# Substitutions in a minibinder against an RTX toxin-activating lysine-acyltransferase

The surface covered by the binder combines a largely hydrophobic patch of helices and loops with a pair of strands bearing polar and charged side chains. It belongs to the target, an RTX toxin-activating lysine-acyltransferase from Alphaproteobacteria. The 81-residue minibinder meets it mainly through its second and third helices.

Target sequence: MTDTNPAPKTVAQMLGEITWLMTQSPIHKQLFIGDLEWFAMPAILVEQFRIFYGPNSPAAVALWAMVSEDTEERLKAGANKLRADEWQGGDRPWLIELIAPFGAQDEILADLSNTVFGGKPFSFHTATPDGQRVVKVYEAAEPSTLN

Starting binder: MSEEEEEVRAALREVLGDDEEKIDEVIGDGIAQFARLEDAREDEPDEEETPAEARRRARRFFRFAAENLGELLDFLRRQFR

Predicted complex (target, then binder):
């Protein structure tokens, strides 16, 4: 048996790693434990999340949804909170949350593009400094062939 | 610009330098995350907000960030070099 074949993690173990990452974020640590029910559990249960590991601990987590056109309209209008049934409601890819307290956001986005979304564009929220919510679309660019 | 915004921006310049476009991007990402925190306390999320409501959220974000400035800067230093 090799050290590359550990037992699968349980839902509770994965939730524990996600909550640990939340404590490393000044904003996410303000959520209540009860918020995990809408914040993280739907993504965990449908396996639409990925935990990225550093040498000694989790380093980041991404949560994504595949939403319906109706749900996408709500998100574009400024909604931030999905009902559990909206996480797999359609074929419109959305990055719902990225918690990366130790950096590497561009590498994580590229990895998600390649391994989760198959190079298809996906959407996520940001905002302007005066508070207006903005939908941003990640589009895979052809990488330079010059390595 | 509020006193809180000025304080937060000055602190971000210590981490990010004088790159105002990057500073605005970091602030925007923070405001978007802050909006999710505020929506956690509501049973019915907003469908659309006015520019005045957006500006009030930005002011609340800057107040939060100024009150937690040390922790915010430590977090950002881990994320950016």
């Amino acid at each position: 048996m090799t050290d590359t074949n550990p037992a699968p993690k349980t839902v509770a173990q994965m939730l524990g790693e996600i909550t640990w990452l939340m404590t490393q974020s000044p904003i996410h640590k303000q959520l209540f434990i009860g918020d995990l029910e809408w914040f993280a559990m739907p993504a965990i249960l449908v396996e639409q999340f990925r935990i990225f590991y550093g040498p000694n601990s989790p380093a980041a987590v991404a949560l994504w949804a595949m939403v319906s056109e109706d749900t996408e309209e709500r998100l574009k209008a400024g909604a931030n909170k999905l009902r559990a049934d909206e996480w797999q409601g359609g074929d419109r890819p959305w990055l719902i949350e990225l918690i990366a307290p130790f950096g590497a956001q561009d590498e994580i986005l590229a990895d998600l593009s390649n391994t989760v979304f198959g190079g298809k564009p996906f959407s996520f929220h940001t905002a302007t400094p005066d508070g207006q919510r903005v939908v941003k679309v990640y589009e895979a660019a052809e990488p330079s062939t010059l390595n | 610009m509020s006193e809180e915004e000025e304080e937060v921006r000055a602190a971000l310049r210590e981490v990010l330098g004088d790159d105002e476009e990057k500073i605005d991007e970091v602030i925007g990402d923070g405001i978007a995350q802050f909006a999710r925190l505020e929506d956690a306390r509501e049973d019915e999320p907003d469908e659309e907000e006015t520019p005045a409501e957006a500006r009030r959220r930005a002011r609340r974000f800057f107040r939060f960030a100024a009150e937690n400035l040390g922790e915010l800067l430590d977090f950002l230093r881990r994320q950016f070099r």

All structures and binding effects described here are computed, not measured. Each trial is compared with the template, the best design so far.

## Trial 1: E to M at position 38, E to N at position 49

Binder E38, in helix 2, has no stable partner, while loop residue E49 forms a salt bridge with target R133. Computed binding goes up, and both substitutions enter the template.

M38 grazes target Q30 and L31, and N49 hydrogen-bonds to target Q132 and the R133 backbone. The shorter side chain may fit this strand better, although either substitution could be responsible.

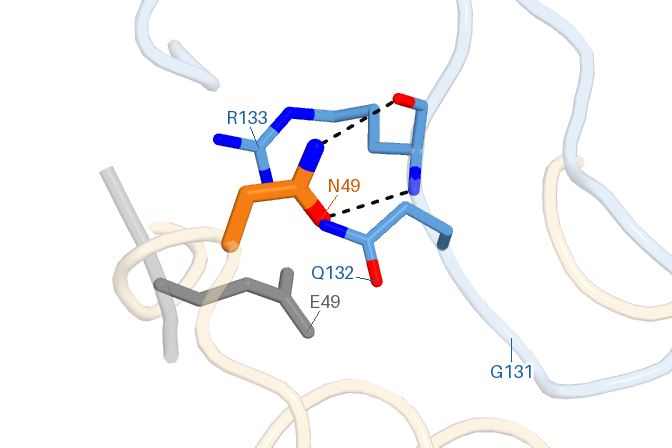
E (gray) to N (orange) at position 49, with target G131, Q132 and R133 in blue. In every panel, a dashed line is a polar contact in that particular model; some don't hold up in repeat predictions, and the text doesn't count them.

## Trial 2: F to T at position 64, R to L at position 78

In helix 3, binder F64 rests on target P26, I27 and Q30, while R78 touches target F102 and hydrogen-bonds to the Q24 backbone. The variant ranks far worse.

Its placement is too uncertain to describe new contacts. Losing both an aromatic surface and a hydrogen-bond donor plausibly loosens this helix.

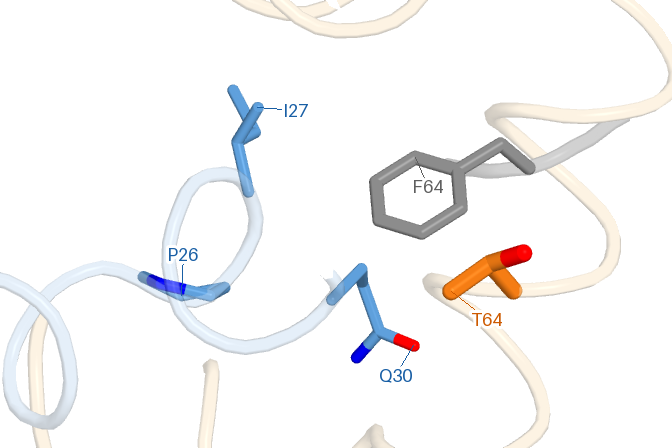
F to T at position 64, with target P26, I27 and Q30.

## Trial 3: A to E at position 32, R to F at position 41

Binder A32, in helix 2, touches target T126 and A127. Binder R41 hydrogen-bonds to the target's Q30 backbone and lies against its L31, F32 and D35. Predicted affinity is essentially unchanged, so the template stays.

E32 forms a salt bridge with target R133, while F41 finds no lasting partner. A gain may offset a loss.

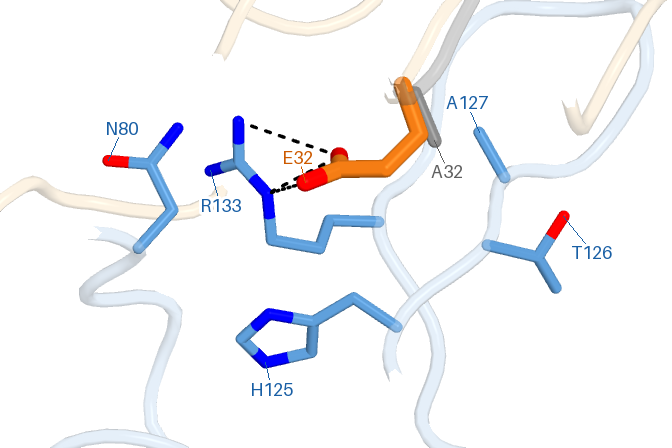
A to E at position 32, with target H125, T126, A127 and R133.

## Trial 4: A to S at position 35, F to H at position 80

Neither binder A35 in helix 2 nor F80 in helix 3 consistently touches the target. The predicted effect is positive, and both substitutions are carried forward.

S35 brushes target R133, and H80 remains free. Binder R36 gains a hydrogen bond to the target's I96 backbone, and binder L37 reaches target W38, suggesting that helix 2 settles more closely.

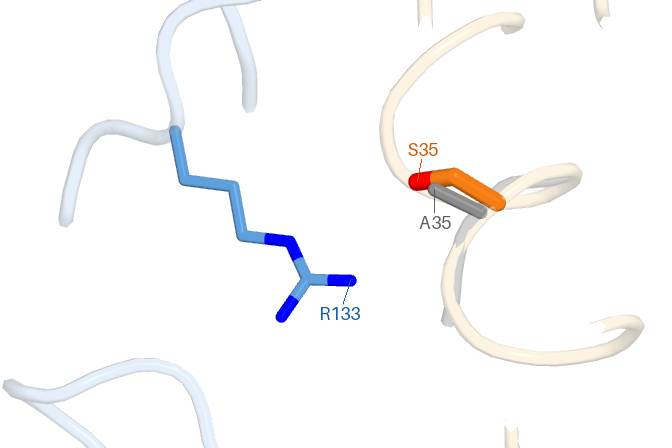
A to S at position 35, with target R133.

## Trial 5: Q to Y at position 33, F to Y at position 64

Binder Q33, in helix 2, touches target I27, and F64 covers target P26, I27 and Q30. Computed binding goes down sharply.

Y33 hydrogen-bonds to the target's L98 backbone, and Y64 to its Q30 and P26 backbone. These bonds may not repay the cost of stripping water from the hydroxyl groups.

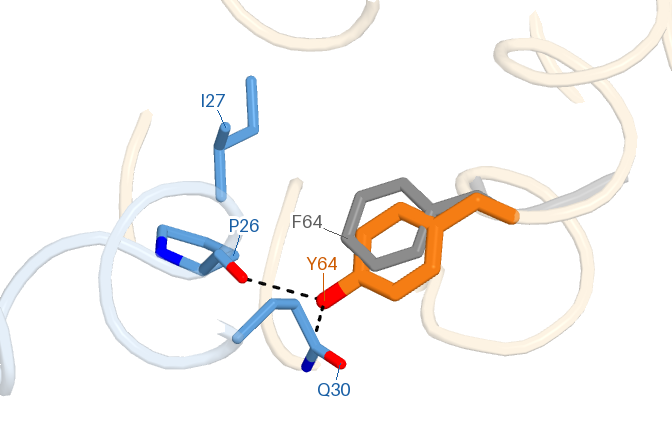
F to Y at position 64, with target P26, I27 and Q30.

## Trial 6: L to M at position 37, R to E at position 78

Binder L37, in helix 2, nestles among target H28, L31, W38 and F39, while R78 engages target Q24 and F102. The pair is computed to be unfavorable.

M37 trades target W38 for I27. E78 cannot donate arginine's hydrogen bond and only skims the loop around target F102. Either loss could matter.

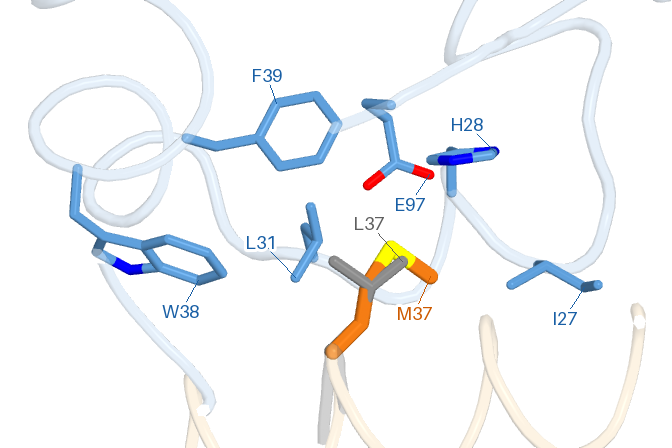
L to M at position 37, with target I27, H28, L31, W38 and F39.

## Trial 7: G to D at position 30, A to E at position 54

Binder G30, in helix 2, grazes target I27, and A54, in helix 3, meets target G131 and Q132. The design ranks about level with the template, which is retained.

D30 leans on target I27. E54 hydrogen-bonds to target Q132 but approaches the negative D130, so repulsion may cancel the benefit.

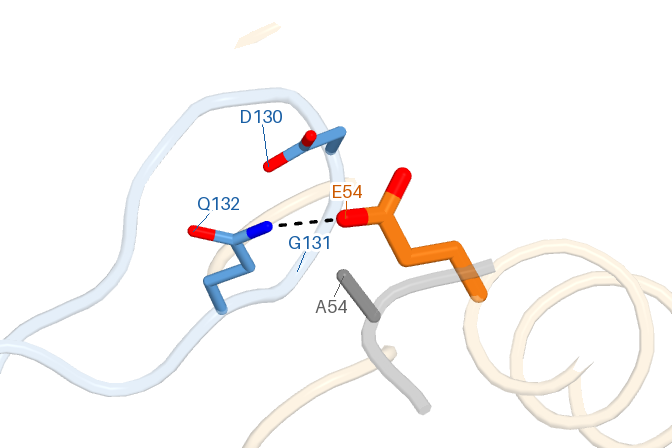
A to E at position 54, with target D130, G131 and Q132.

## Trial 8: A to L at position 32, H to Y at position 80

Binder A32 sits against target T126 and A127, while H80 has no regular partner. Predicted affinity is lower.

L32 touches target H125 and T126 but not A127, and binder D29 loses its hydrogen bond to target T126. Since Y80 remains unengaged, leucine is the likelier cause.

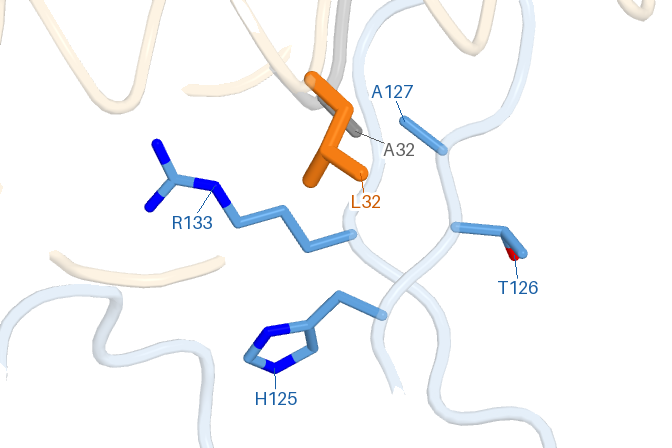
A to L at position 32, with target H125, T126 and A127.

## Trial 9: G to I at position 28, F to T at position 64

Binder G28, in helix 2, lightly contacts target T126 through P129, and F64 lies over target P26, I27 and Q30. The predicted effect is strongly negative.

T64 has no stable contact. I28 meets target A127 and P129, while binder D24 and I27 lose their hold on that proline. Crowding, loss of the ring, or both may be responsible.

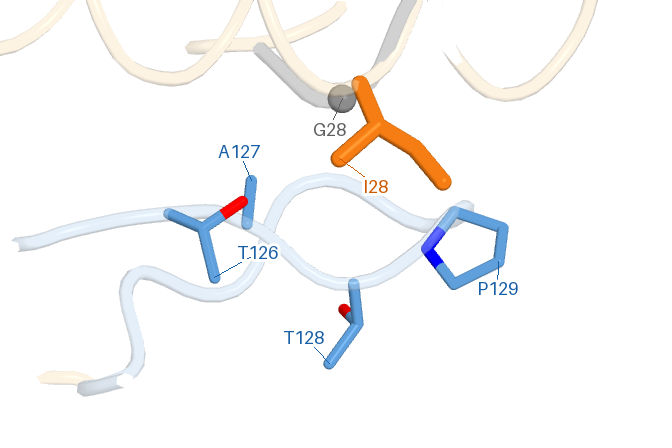
G to I at position 28, with target T126 through P129.

## Trial 10: N to D at position 49, L to F at position 72

Binder N49 contacts target Q132 and R133, and L72, in helix 3, touches target P26. Computed binding holds steady, and neither substitution is kept.

D49 preserves those contacts, including the hydrogen bond to the target's R133 backbone, while F72 only brushes target P26. Aspartate's similar shape probably lets it stand in for asparagine.

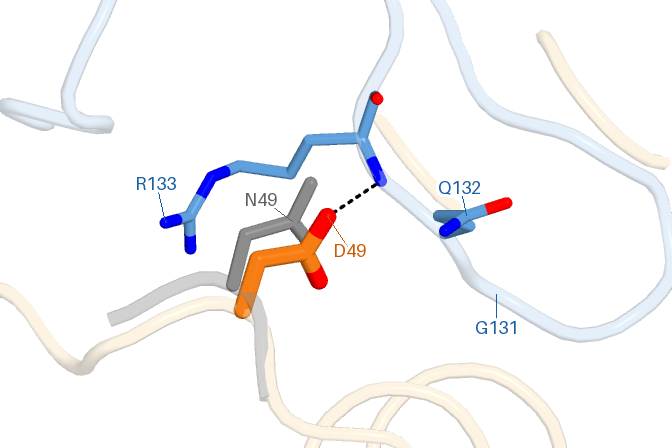
N to D at position 49, with target G131, Q132 and R133.

## Trial 11: R to L at position 9, R to E at position 57

Binder R9, in helix 1, grazes target P129. Binder R57, in helix 3, hydrogen-bonds to the target's G131 backbone and lies against its positive R133. Predicted affinity is about the same, leaving the template in place.

L9 loses contact, and E57 only skims target G131 and R133. Relief from repulsion may balance the lost bond.

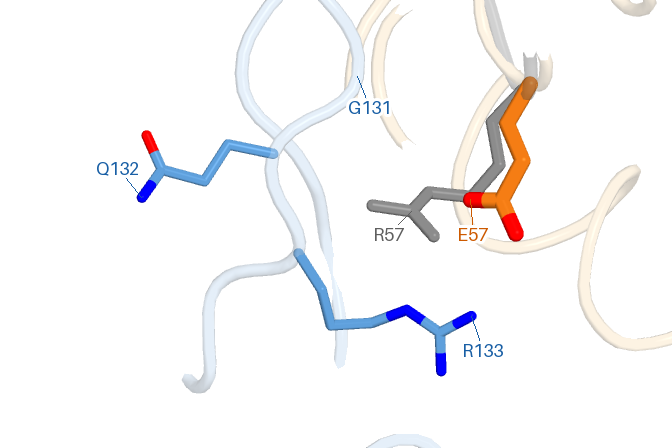
R to E at position 57, with target G131, Q132 and R133.

## Trial 12: Q to Y at position 33, R to Y at position 41

Binder Q33 touches target I27, while R41 spans target L31, F32 and D35 and bonds to the Q30 backbone. This variant ranks worse.

Y33 leaves target I27 for E97, and Y41 retains only target D35, with a hydrogen bond. Both designs containing Y33 rank worse, hinting that its ring fits poorly, though neither isolates it.

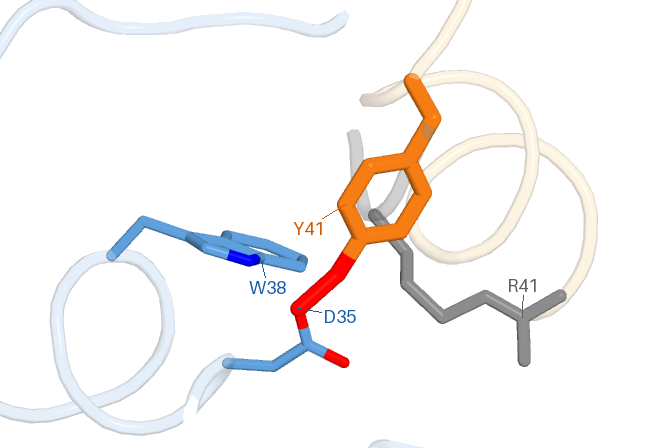
R to Y at position 41, with target D35 and W38.

## Trial 13: L to V at position 37, A to Y at position 54

Binder L37 contacts target H28, L31, W38 and F39, and A54 adjoins target G131 and Q132. Predicted affinity is much lower.

V37 loses target W38 and F39, touching I27 and Q30 instead, while Y54 adds target D130. Valine may be too short to reach the aromatic rings, and tyrosine's bulk could also contribute.

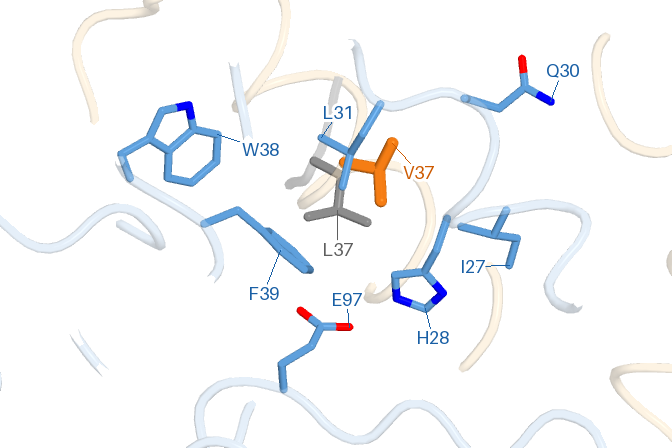
L to V at position 37, with target H28, L31, W38 and F39.

## Trial 14: R to F at position 36, E to D at position 71

In helix 2, binder R36 touches target N80, bonds to the I96 backbone and pairs with the negative E97. In helix 3, binder E71 touches target P26 and forms a salt bridge with K29. Computed binding goes down.

D71 keeps these contacts. F36 exchanges its polar bonds for packing against target W38, F39 and I96, while binder L37 loses target W38. The ring may compete with that leucine.

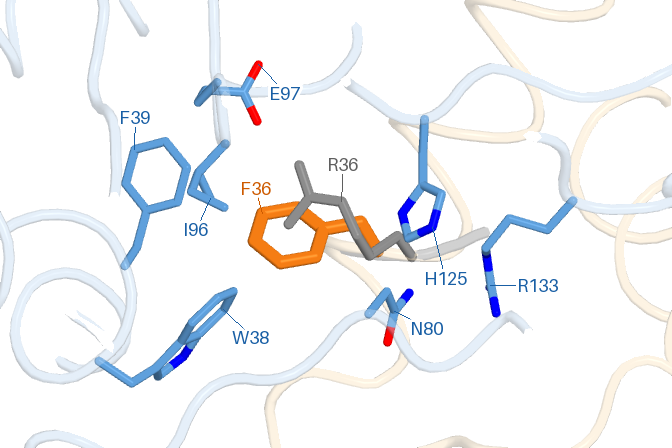
R to F at position 36, with target W38, F39, N80, I96 and E97.

## Trial 15: F to L at position 34, N to E at position 49

Binder F34, in helix 2, rests on target I27, and N49 lies along target Q132 and R133. The predicted effect is negative.

L34 still touches target I27. E49 hydrogen-bonds to target Q132 but loses the R133 backbone. Because aspartate is tolerated here, length seems a likelier problem than charge, although L34 may share the cost.

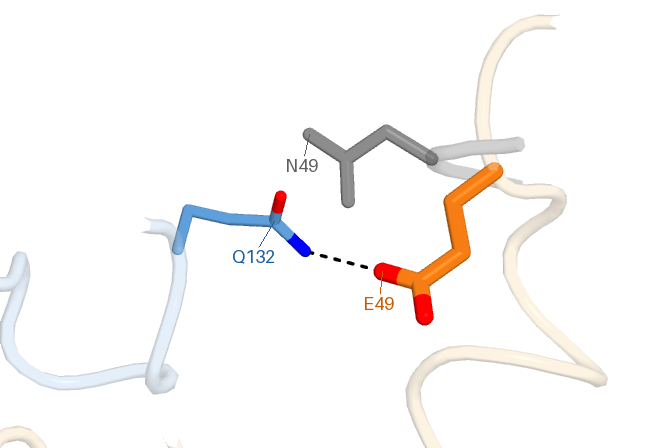
N to E at position 49, with target Q132.

## Trial 16: A to L at position 32, P to E at position 51

Binder A32 meets target T126 and A127, while P51, in helix 3, lacks a consistent partner. The combination is computed to be unfavorable.

E51 grazes target Q132. L32 again loses target A127, touching H125, T126 and R133. Glutamate reaches the same residues in trial 3, so extra bulk may carry a cost that a salt bridge can repay.

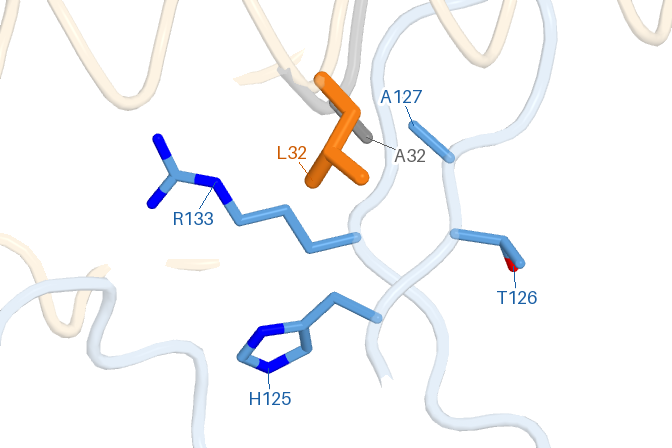
A to L at position 32, with target H125, T126, A127 and R133.

## Trial 17: R to T at position 36, E to L at position 44

Binder R36 engages target N80, I96 and E97, and loop residue E44 lightly contacts target N80. The predicted effect is neutral, and the template stands.

T36 keeps only target N80, to which L44 makes a backbone hydrogen bond. The contacts do not clearly explain why losing arginine's bonds is tolerated.

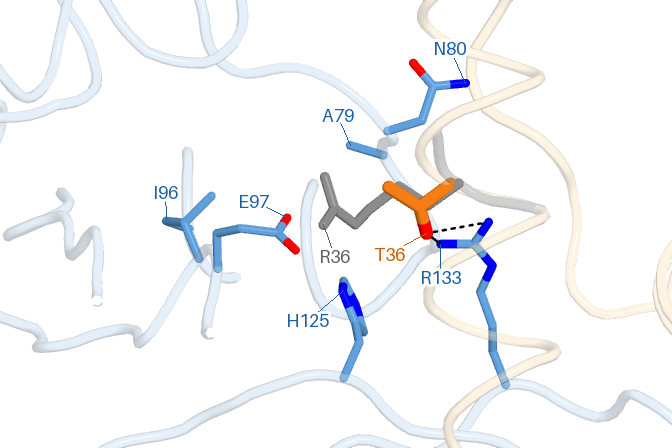
R to T at position 36, with target N80, I96 and E97.

## The final design

The best design comes from trial 4 and carries A to S at position 35, E to M at position 38, E to N at position 49 and F to H at position 80. It ranks far better than the start, and its interface is predicted with confidence.

Final binder: MSEEEEEVRAALREVLGDDEEKIDEVIGDGIAQFSRLMDAREDEPDEENTPAEARRRARRFFRFAAENLGELLDFLRRQHR

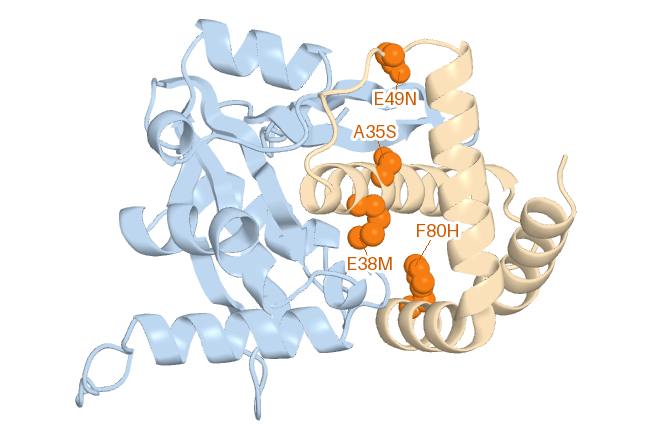
The final complex, with the target pale blue, the binder pale orange and side chains that differ from the start as orange spheres.

## What this target wants from a binder

Because substitutions come in pairs, preferences at single positions are inferences. On the hydrophobic patch, the predictions favor leucine at binder position 37, reaching target W38 and F39, and phenylalanine at 64, covering target P26 and I27. Arginine at 78 extends the interface to target Q24 and F102.

Along the target's strands, they favor small residues at binder positions 28 and 32, and a short polar one, asparagine or aspartate, at 49. Binder positions 9, 30, 44, 57 and 72 appear more forgiving.

The predictions argue against threonine or tyrosine at 64, valine or methionine at 37, bulky aliphatic residues at 28 or 32, aromatic rings at 33 or 36, glutamate at 49, and removing arginine at 78. On this surface, side-chain fit appears to matter more than added hydrogen bonds.